The target is a DUF5064 domain-containing protein from Pseudomonas.

Target sequence: MFKPGHLHRTTPANMPHLPKFDIDVFYEVRRDAAEGMLMHFKVTGTIEGREFCEEFDMHRDTAFNFASLITKAVTKHGLSPNASPIMRGHAEYDAMFKDIREQLGAQPGEPVDFDHLDKDGL

Starting binder sequence: LSEDQKWALYNRIQYMGKANLKDPKKQKEADSYRQQLIDAIKKGESLETLKSINQKYKDAIQN

Predicted structure:
């Protein structure tokens, strides 16, 4: 389920062999005096009954790689990368990308800024 | 470029989408450079090459 600023994912009913998860992803724009415009992410919920919360910021120029960081966060807490359908091929995922682009004030087709490529630990 | 950096570039290009240009010739040109940039990233071309393609893309979308 997706709403602006919030993606909610649970273990798909047709994949009962996967680990049980119930995960919320929240995101919002923040401004930092040193880094400028950032997208803040909060990934929280349960995996196999264990609660977790991960938070991270991504620079405006790298924020569209959020799926990678979310996948790393849930893998840390027991959801295998091979069995992580949380970010796969969904219309809600595309809606999330569009919402992030709009919140950052970016235009469709905005060029890459190579000077910021190494932000966020890349 | 590291594998993480290539992935980040690819995702940004892919999900930022295509520019909306009024001139069909410019639209075709911009889309061509966008694809060339994607292909160059996949091939592991130098940062200088990527920046060169990106500059051509920037020039195509300014109109």
């Amino acid at each position: 389920m997706f709403k602006p600023g919030h993606l909610h994912r649970t273990t798909p009913a047709n994949m009962p062999h996967l680990p049980k998860f119930d995960i919320d992803v929240f995101y919002e724009v923040r401004r930092d005096a040193a880094e400028g415009m950032l997208m803040h992410f909060k990934v929280t919920g349960t995996i196999e009954g264990r609660e977790f919360c991960e938070e991270f910021d991504m620079h405006r120029d790298t924020a569209f790689n959020f799926a990678s960081l979310i996948t790393k966060a849930v893998t840390k807490h027991g959801l295998s990368p091979n069995a992580s359908p949380i970010m796969r091929g969904h219309a809600e995922y595309d809606a999330m990308f569009k919402d992030i682009r709009e919140q950052l004030g970016a235009q469709p087709g905005e060029p890459v800024d190579f000077d910021h490529l190494d932000k966020d630990g890349l | 470029l590291s594998e993480d950096q290539k992935w980040a570039l690819y995702n940004r290009i892919q999900y930022m989408g295509k520019a909306n240009l009024k001139d069909p010739k410019k639209q075709k040109e911009a889309d061509s450079y966008r694809q060339q940039l994607i292909d160059a990233i996949k091939k592991g071309e130098s940062l200088e090459t990527l920046k060169s393609i990106n500059q051509k893309y920037k020039d195509a979308i300014q109109n």

All structures and binding effects described here are computed predictions, and none is a laboratory measurement.

Q: L9, in the binder's first helix, packs against target V112, F114 and L117. Is L9V predicted to be a gain-of-affinity mutation?

A: No, predicted affinity is about the same. Valine reaches the same hydrophobic residues, and binder K51 gains a salt bridge to target D115. The patch seems to tolerate a smaller nonpolar side chain. The starting design remains the reference, the best design so far, on which each mutant is built.

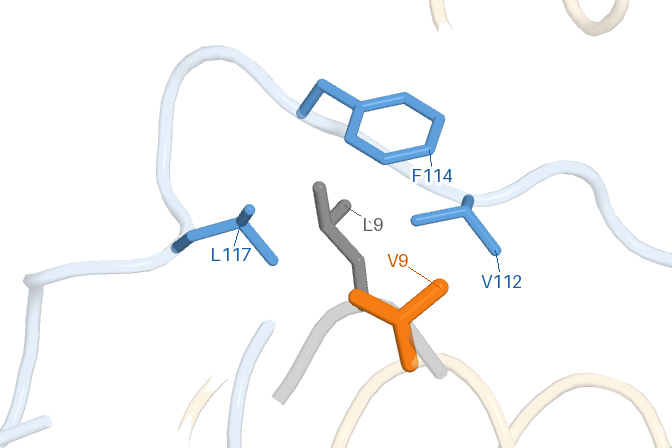
L9V beside target V112, F114 and L117, with the old side chain in gray, the new one in orange and target residues in blue. Here and below, any dashes link polar atoms that lie close in one sampled model; only those that persist from model to model count as bonds in the text.

Q: A19, in the loop after the binder's first helix, only grazes target P108 and G109. Is the A19P mutant predicted to be the better binder?

A: Yes, it is predicted to be better. Proline packs against target G109, and farther away binder Q5 gains a hydrogen bond to the backbone of target L117. Proline restricts backbone motion, so it may hold the loop in a shape that suits the target. A19P joins the reference.

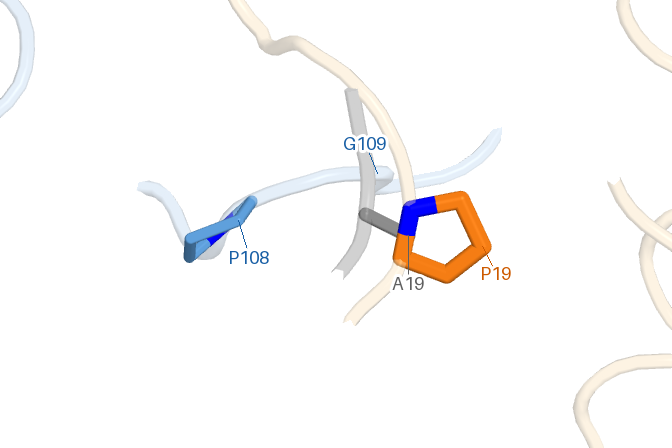
A19P with target P108 and G109.

Q: Binder L9 now packs on target F114 and L117, and I13 on target V112. Binder R12 hydrogen-bonds to the backbone of target D61 and pairs with E110, but lies near the like-charged R60. Binder K18 skims target P108 and G109. Does L9F+R12K+I13A+K18N leave predicted binding intact?

A: No, it impairs predicted binding. F9 adds contacts with target D61 and V112, K12 forms salt bridges with target D61 and E110, and N18 stays peripheral. However, A13 has no steady contact, and binder N11 and Y15 lose hydrogen bonds. Shortening I13 may cost useful packing, though the mutations cannot be judged separately.

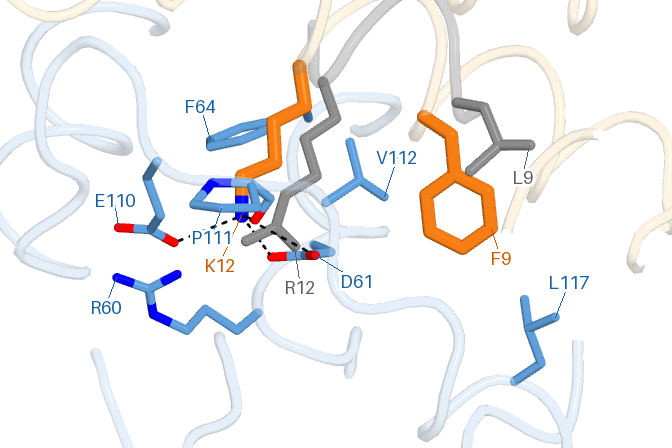
R12K and L9F with target residues including R60, D61, E110, V112 and L117.

Q: M16, at the end of the binder's first helix, packs against target F64, R101, A106 and E110, and its backbone hydrogen-bonds to that of target G109. How is M16V predicted to fare against the reference?

A: It fares worse in the prediction. Valine touches target F64, P108, G109 and E110, but loses R101, A106 and the backbone bond. In this background, the short, branched side chain may seat the helix end less well.

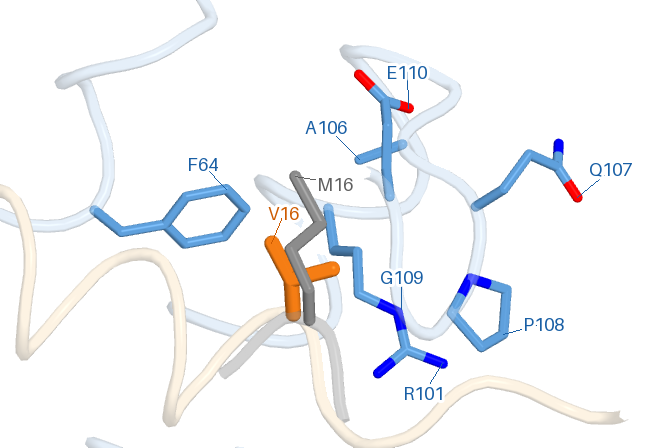
M16V with target F64, R101 and the stretch from A106 to E110.

Q: L1, at the binder's N-terminus, makes only glancing contact with target L117. Is L1F expected to raise affinity?

A: No, it lowers predicted affinity. The ring finds no steady partner, and nearby binder Q5 loses its hydrogen bond to target L117. The end of the helix may shift, but the contacts give no clear cause.

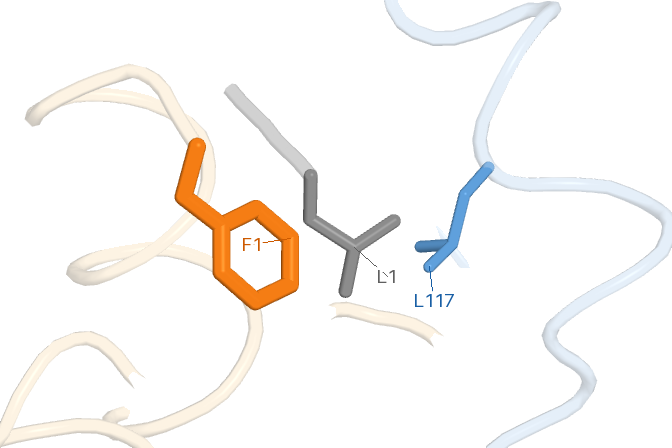
L1F with target L117.

Q: Q5, early in the binder's first helix, packs on target L117 and hydrogen-bonds to its backbone. Is Q5K predicted to bind better than the reference?

A: No, it is predicted to bind worse. Lysine packs on target L122 instead and gives up both interactions with L117. Glutamine's neutral amide probably fits that backbone site better than a long, charged side chain.

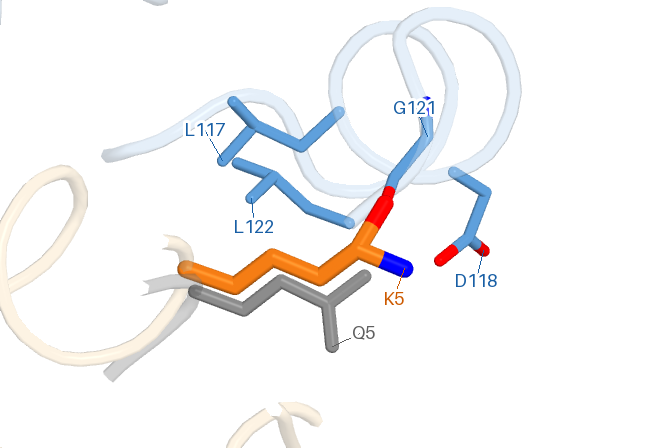
Q5K with target L117, D118, G121 and L122.

Q: Binder R12 engages target D61 and E110, while Y15 packs on target F97 and bonds through its backbone to R101. L37, in the binder's second helix, brushes target V112, and L50, in the third, packs on target F114. Does modelled binding survive R12E+Y15Q+L37R+L50I?

A: No, it is severely impaired, and no reliable bound arrangement emerges. Plausibly, glutamate is repelled by target D61 and E110, glutamine cannot replace aromatic packing, and arginine suits the nonpolar V112 poorly. None of these explanations is tested alone.

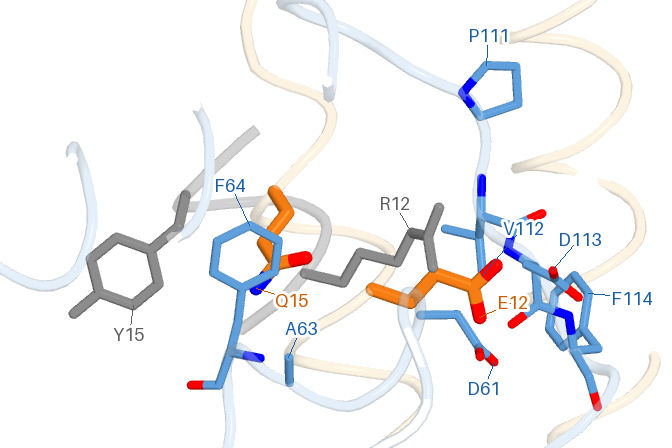
R12E and Y15Q laid onto the reference pose, with target residues including D61, F64 and V112.

Q: Besides R12 at target D61 and E110 and L37 near target V112, the binder has loop residue G17 bonded backbone to backbone with target G109, and third-helix K51 against target F114. How does R12Y+G17R+L37Y+K51M compare in the prediction?

A: It fares far worse, and the complex cannot be modelled with confidence. Glycine allows backbone angles that other residues resist, so G17R may distort the loop. The tyrosines could also crowd the interface, leaving the cause open.

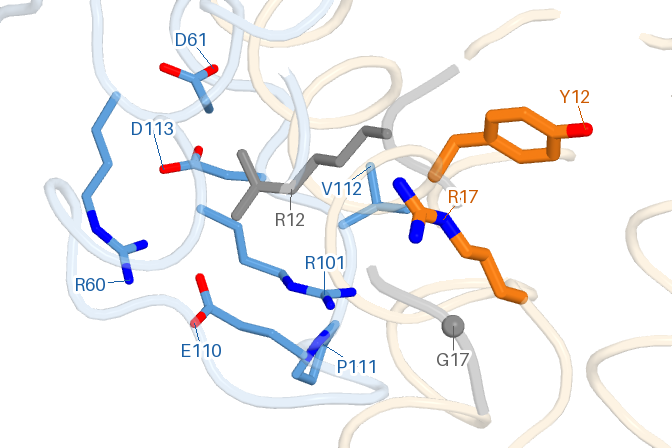
R12Y and G17R laid onto the reference pose, with target residues including D61, R101 and E110.

Q: W7, in the binder's first helix, now has only slight contact with target N65. Does W7H bring a predicted gain in affinity?

A: No, predicted affinity falls. Histidine makes no steady contact, and binder Q5, N11 and R12 lose hydrogen bonds to target L117, N65 and D61, respectively. Since tryptophan contributes so little directly, the effect may come through the helix's position.

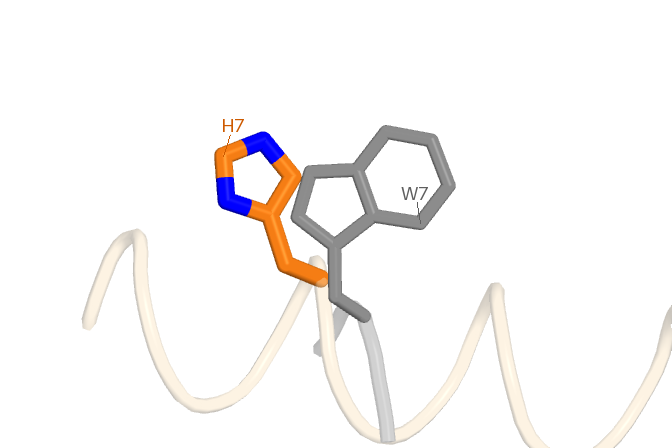
W7H, with no target residue close enough to be drawn.

Q: Binder Q5 still rests on target L117 and bonds to its backbone. Is the Q5R mutant predicted to be the better binder?

A: No, it is predicted to be worse. Arginine forms a salt bridge with target D118, packs on L122 and bonds to the L122 backbone. Like lysine, though, it leaves L117, which suggests that those particular contacts are worth more than a new charge pair near the target's tail.

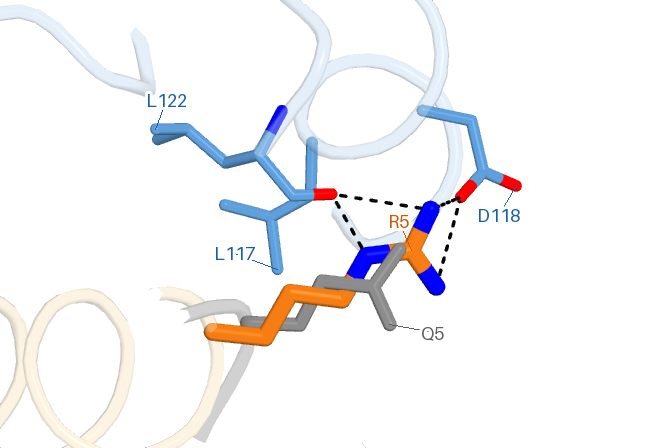
Q5R with target L117, D118 and L122.

Q: Binder Q5 holds target L117, L37 lies at the edge of target V112, and K51 rests on target F114. Y57, in the binder's third helix, packs on target G109 and P111 and hydrogen-bonds to the G109 backbone. Is predicted binding preserved in Q5H+L37I+K51E+Y57R?

A: No, it drops steeply, with no trustworthy placement of the binder. Changing Q5 and Y57 puts their backbone bonds at risk, and E51 would bring a negative charge near target D115. Any of these could contribute.

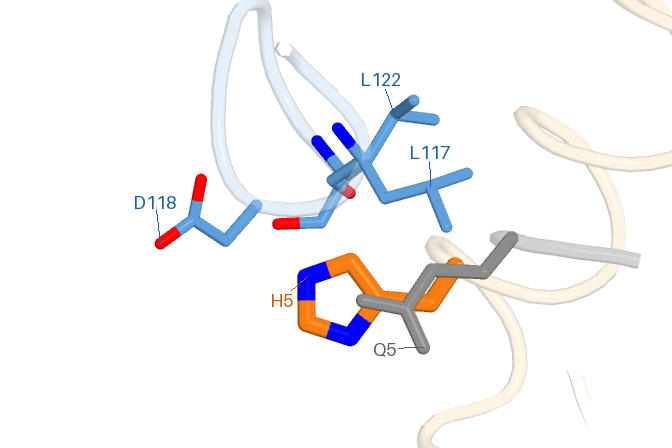
Q5H laid onto the reference pose, with target L117, D118 and L122.

Q: Binder K51 packs against the ring of target F114. How is K51R expected to fare against the reference?

A: It is expected to fare worse. Arginine keeps both the charge and the F114 contact, so local chemistry does not explain the result. The losses appear in the binder's first helix, where Q5 and N11 drop their hydrogen bonds to target L117 and N65.

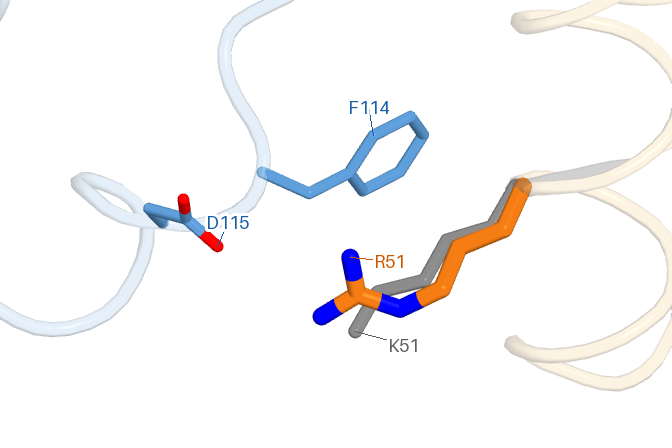
K51R with target F114 and D115, the old binder laid onto the new pose.

Q: Binder M16 lies among target F64, R101, A106 and E110. Is M16K a gain-of-affinity mutation in the model?

A: No, it reduces modelled affinity. Lysine keeps the backbone bond to target G109 and makes salt bridges with D61 and E110, but it leaves R101 and A106 and approaches the positive R60. Repulsion and the cost of stripping water from a charge may outweigh the new pairs.

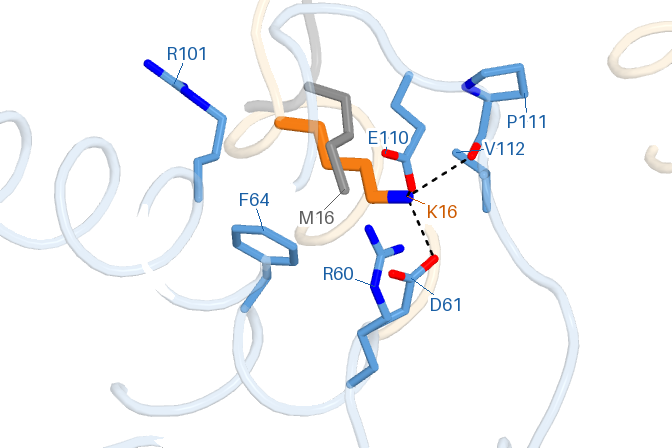
M16K with target residues including R60, D61, F64, R101 and E110.

Q: Binder Y57 covers target G109 and P111 and hydrogen-bonds to the G109 backbone. Is Y57F predicted to bind better?

A: No, it is predicted to bind worse. The ring keeps its packing, but the hydrogen bond disappears. Because phenylalanine differs only in lacking the hydroxyl, that group probably helps secure the target loop.

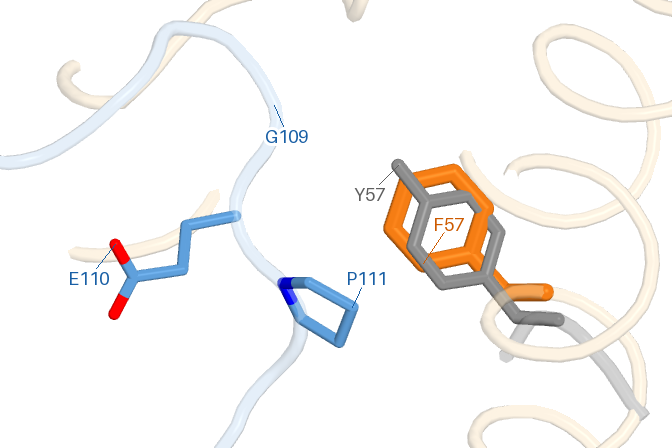
Y57F with target G109, E110 and P111.

Q: Binder L1 and Q5 lie by target L117, Y15 meets target F97 and R101, and Y57 meets target G109 and P111. Does L1F+Q5T+Y15M+Y57V leave predicted binding intact?

A: No, predicted binding weakens. F1 has no lasting contact, T5 moves to target L122, M15 keeps target F97 but not the bond to R101, and V57 scarcely reaches target P111. The losses at binder positions 5 and 57 echo the single mutants, though their shares here are unknown.

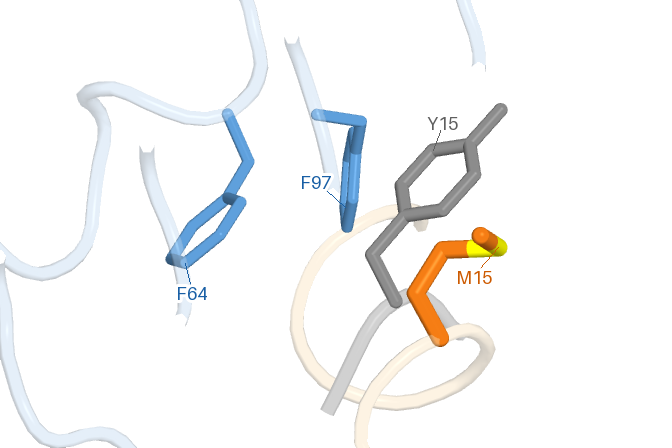
Y15M with target F64 and F97.

Q: Binder W7 brushes target N65, and N11 hydrogen-bonds to it. Binder R12 engages target D61 and E110 close to R60, and K18 skims target P108 and G109. How does W7R+N11Q+R12Q+K18R fare in the prediction?

A: It fares far better. Q11 packs on target F64, while Q12 hydrogen-bonds to the backbones of target D61 and D113 and packs on V112. Binder Y15 also gains target F64, and L37 settles on target V112. R7 and R18 hardly touch the target. A neutral amide at position 12 may bridge the backbone sites while avoiding repulsion from target R60, but no mutant isolates that effect. All four mutations enter the reference.

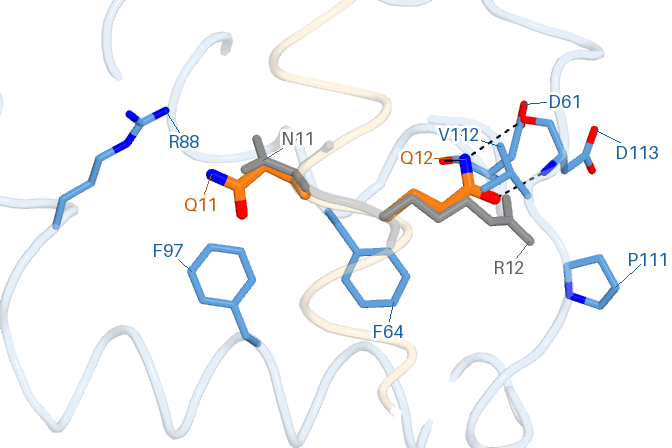
R12Q and N11Q with target residues including D61, F64, V112 and D113.

Q: In this reference, binder M16 packs on target F64, A106 and E110 and keeps its backbone bond to G109. Is M16E predicted to increase affinity?

A: No, predicted affinity falls sharply. Glutamate forms a salt bridge with target R101 and retains the backbone bond, but loses methionine's packing. Taken with M16K, this suggests that the site, partly nonpolar and bordered by both charges, accepts neither charge well.

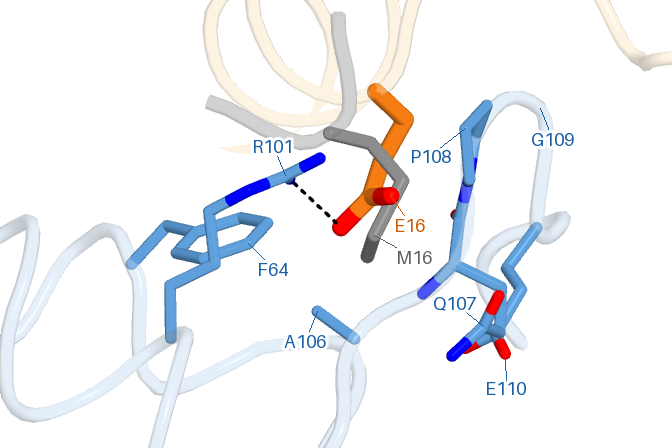
M16E with target F64, R101 and the stretch from A106 to E110.

Q: Binder M16 has those same contacts with target F64, A106, G109 and E110. Is M16V predicted to be the better binder in this background?

A: Yes, it is predicted to be better, unlike before. This time valine keeps the backbone bond to target G109 while packing on G109 and E110. Binder R18 adds its own backbone bond to G109, and binder D4 pairs with target K72. The intervening mutations may have seated the helix so that a compact side chain lets the loops draw together. M16V is carried forward.

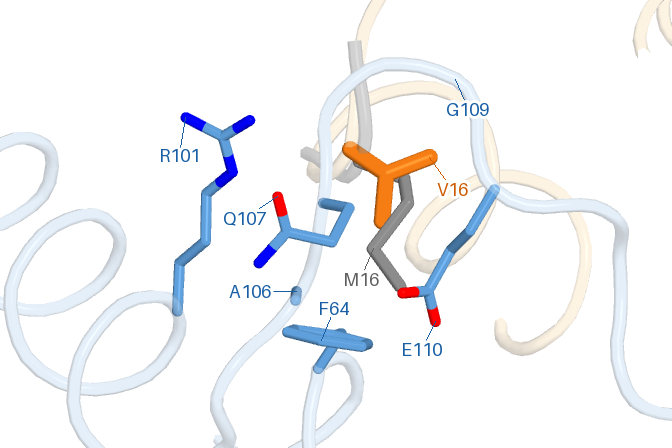
M16V with target F64, R101, A106, Q107, G109 and E110.

Q: Binder P19 packs against target G109. Does P19E leave predicted binding intact?

A: No, it greatly impairs predicted binding. Glutamate only grazes target P108 and G109, binder R18 loses its backbone bond to G109, and binder Q12 loses packing on target D113. As with the original alanine, the loop probably lacks the restraint that proline supplies.

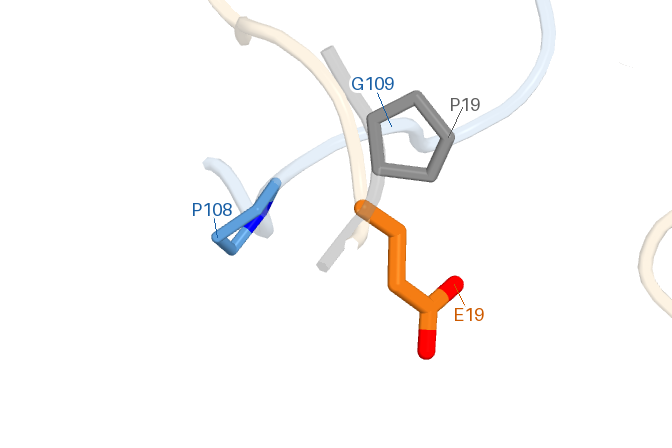
P19E with target P108 and G109.

The best design overall is W7R+N11Q+R12Q+M16V+K18R+A19P. It is predicted to bind far better than the starting design, and its interface is modelled with confidence.

Final binder sequence: LSEDQKRALYQQIQYVGRPNLKDPKKQKEADSYRQQLIDAIKKGESLETLKSINQKYKDAIQN

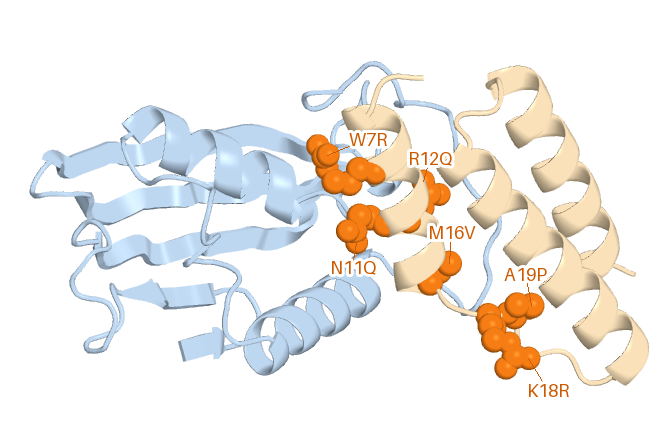
The whole final complex, with the target in pale blue, the binder in pale orange and side chains that differ from the start as orange spheres.

The predictions favor a binder that grips the target loop from G109 to L117 with nonpolar packing and hydrogen bonds to its backbone. Target V112, F114 and L117 take aliphatic side chains from binder L9, I13, L37, L47 and L50, with valine tolerated at position 9 in the starting design. Binder K51 and N54 also cover target F114, and Y15 lays an aromatic ring on target F64 and F97.

The favored polar groups are largely neutral: binder Q5 for the backbone of target L117, N54 for V112, and the Y57 hydroxyl for G109. Q12, which bridges target D61 and D113, belongs here too, though it arrives only with R7, Q11 and R18. Around target G109, the predictions favor glycine at binder position 17, proline at 19 and an uncharged residue at 16, where valine beats methionine only in the later background.

They disfavor a positive charge at binder position 5, either charge at 16, glutamate at 19 and removal of the Y57 hydroxyl. Above all, they argue against trading a well-placed backbone bond or nonpolar contact for a salt bridge.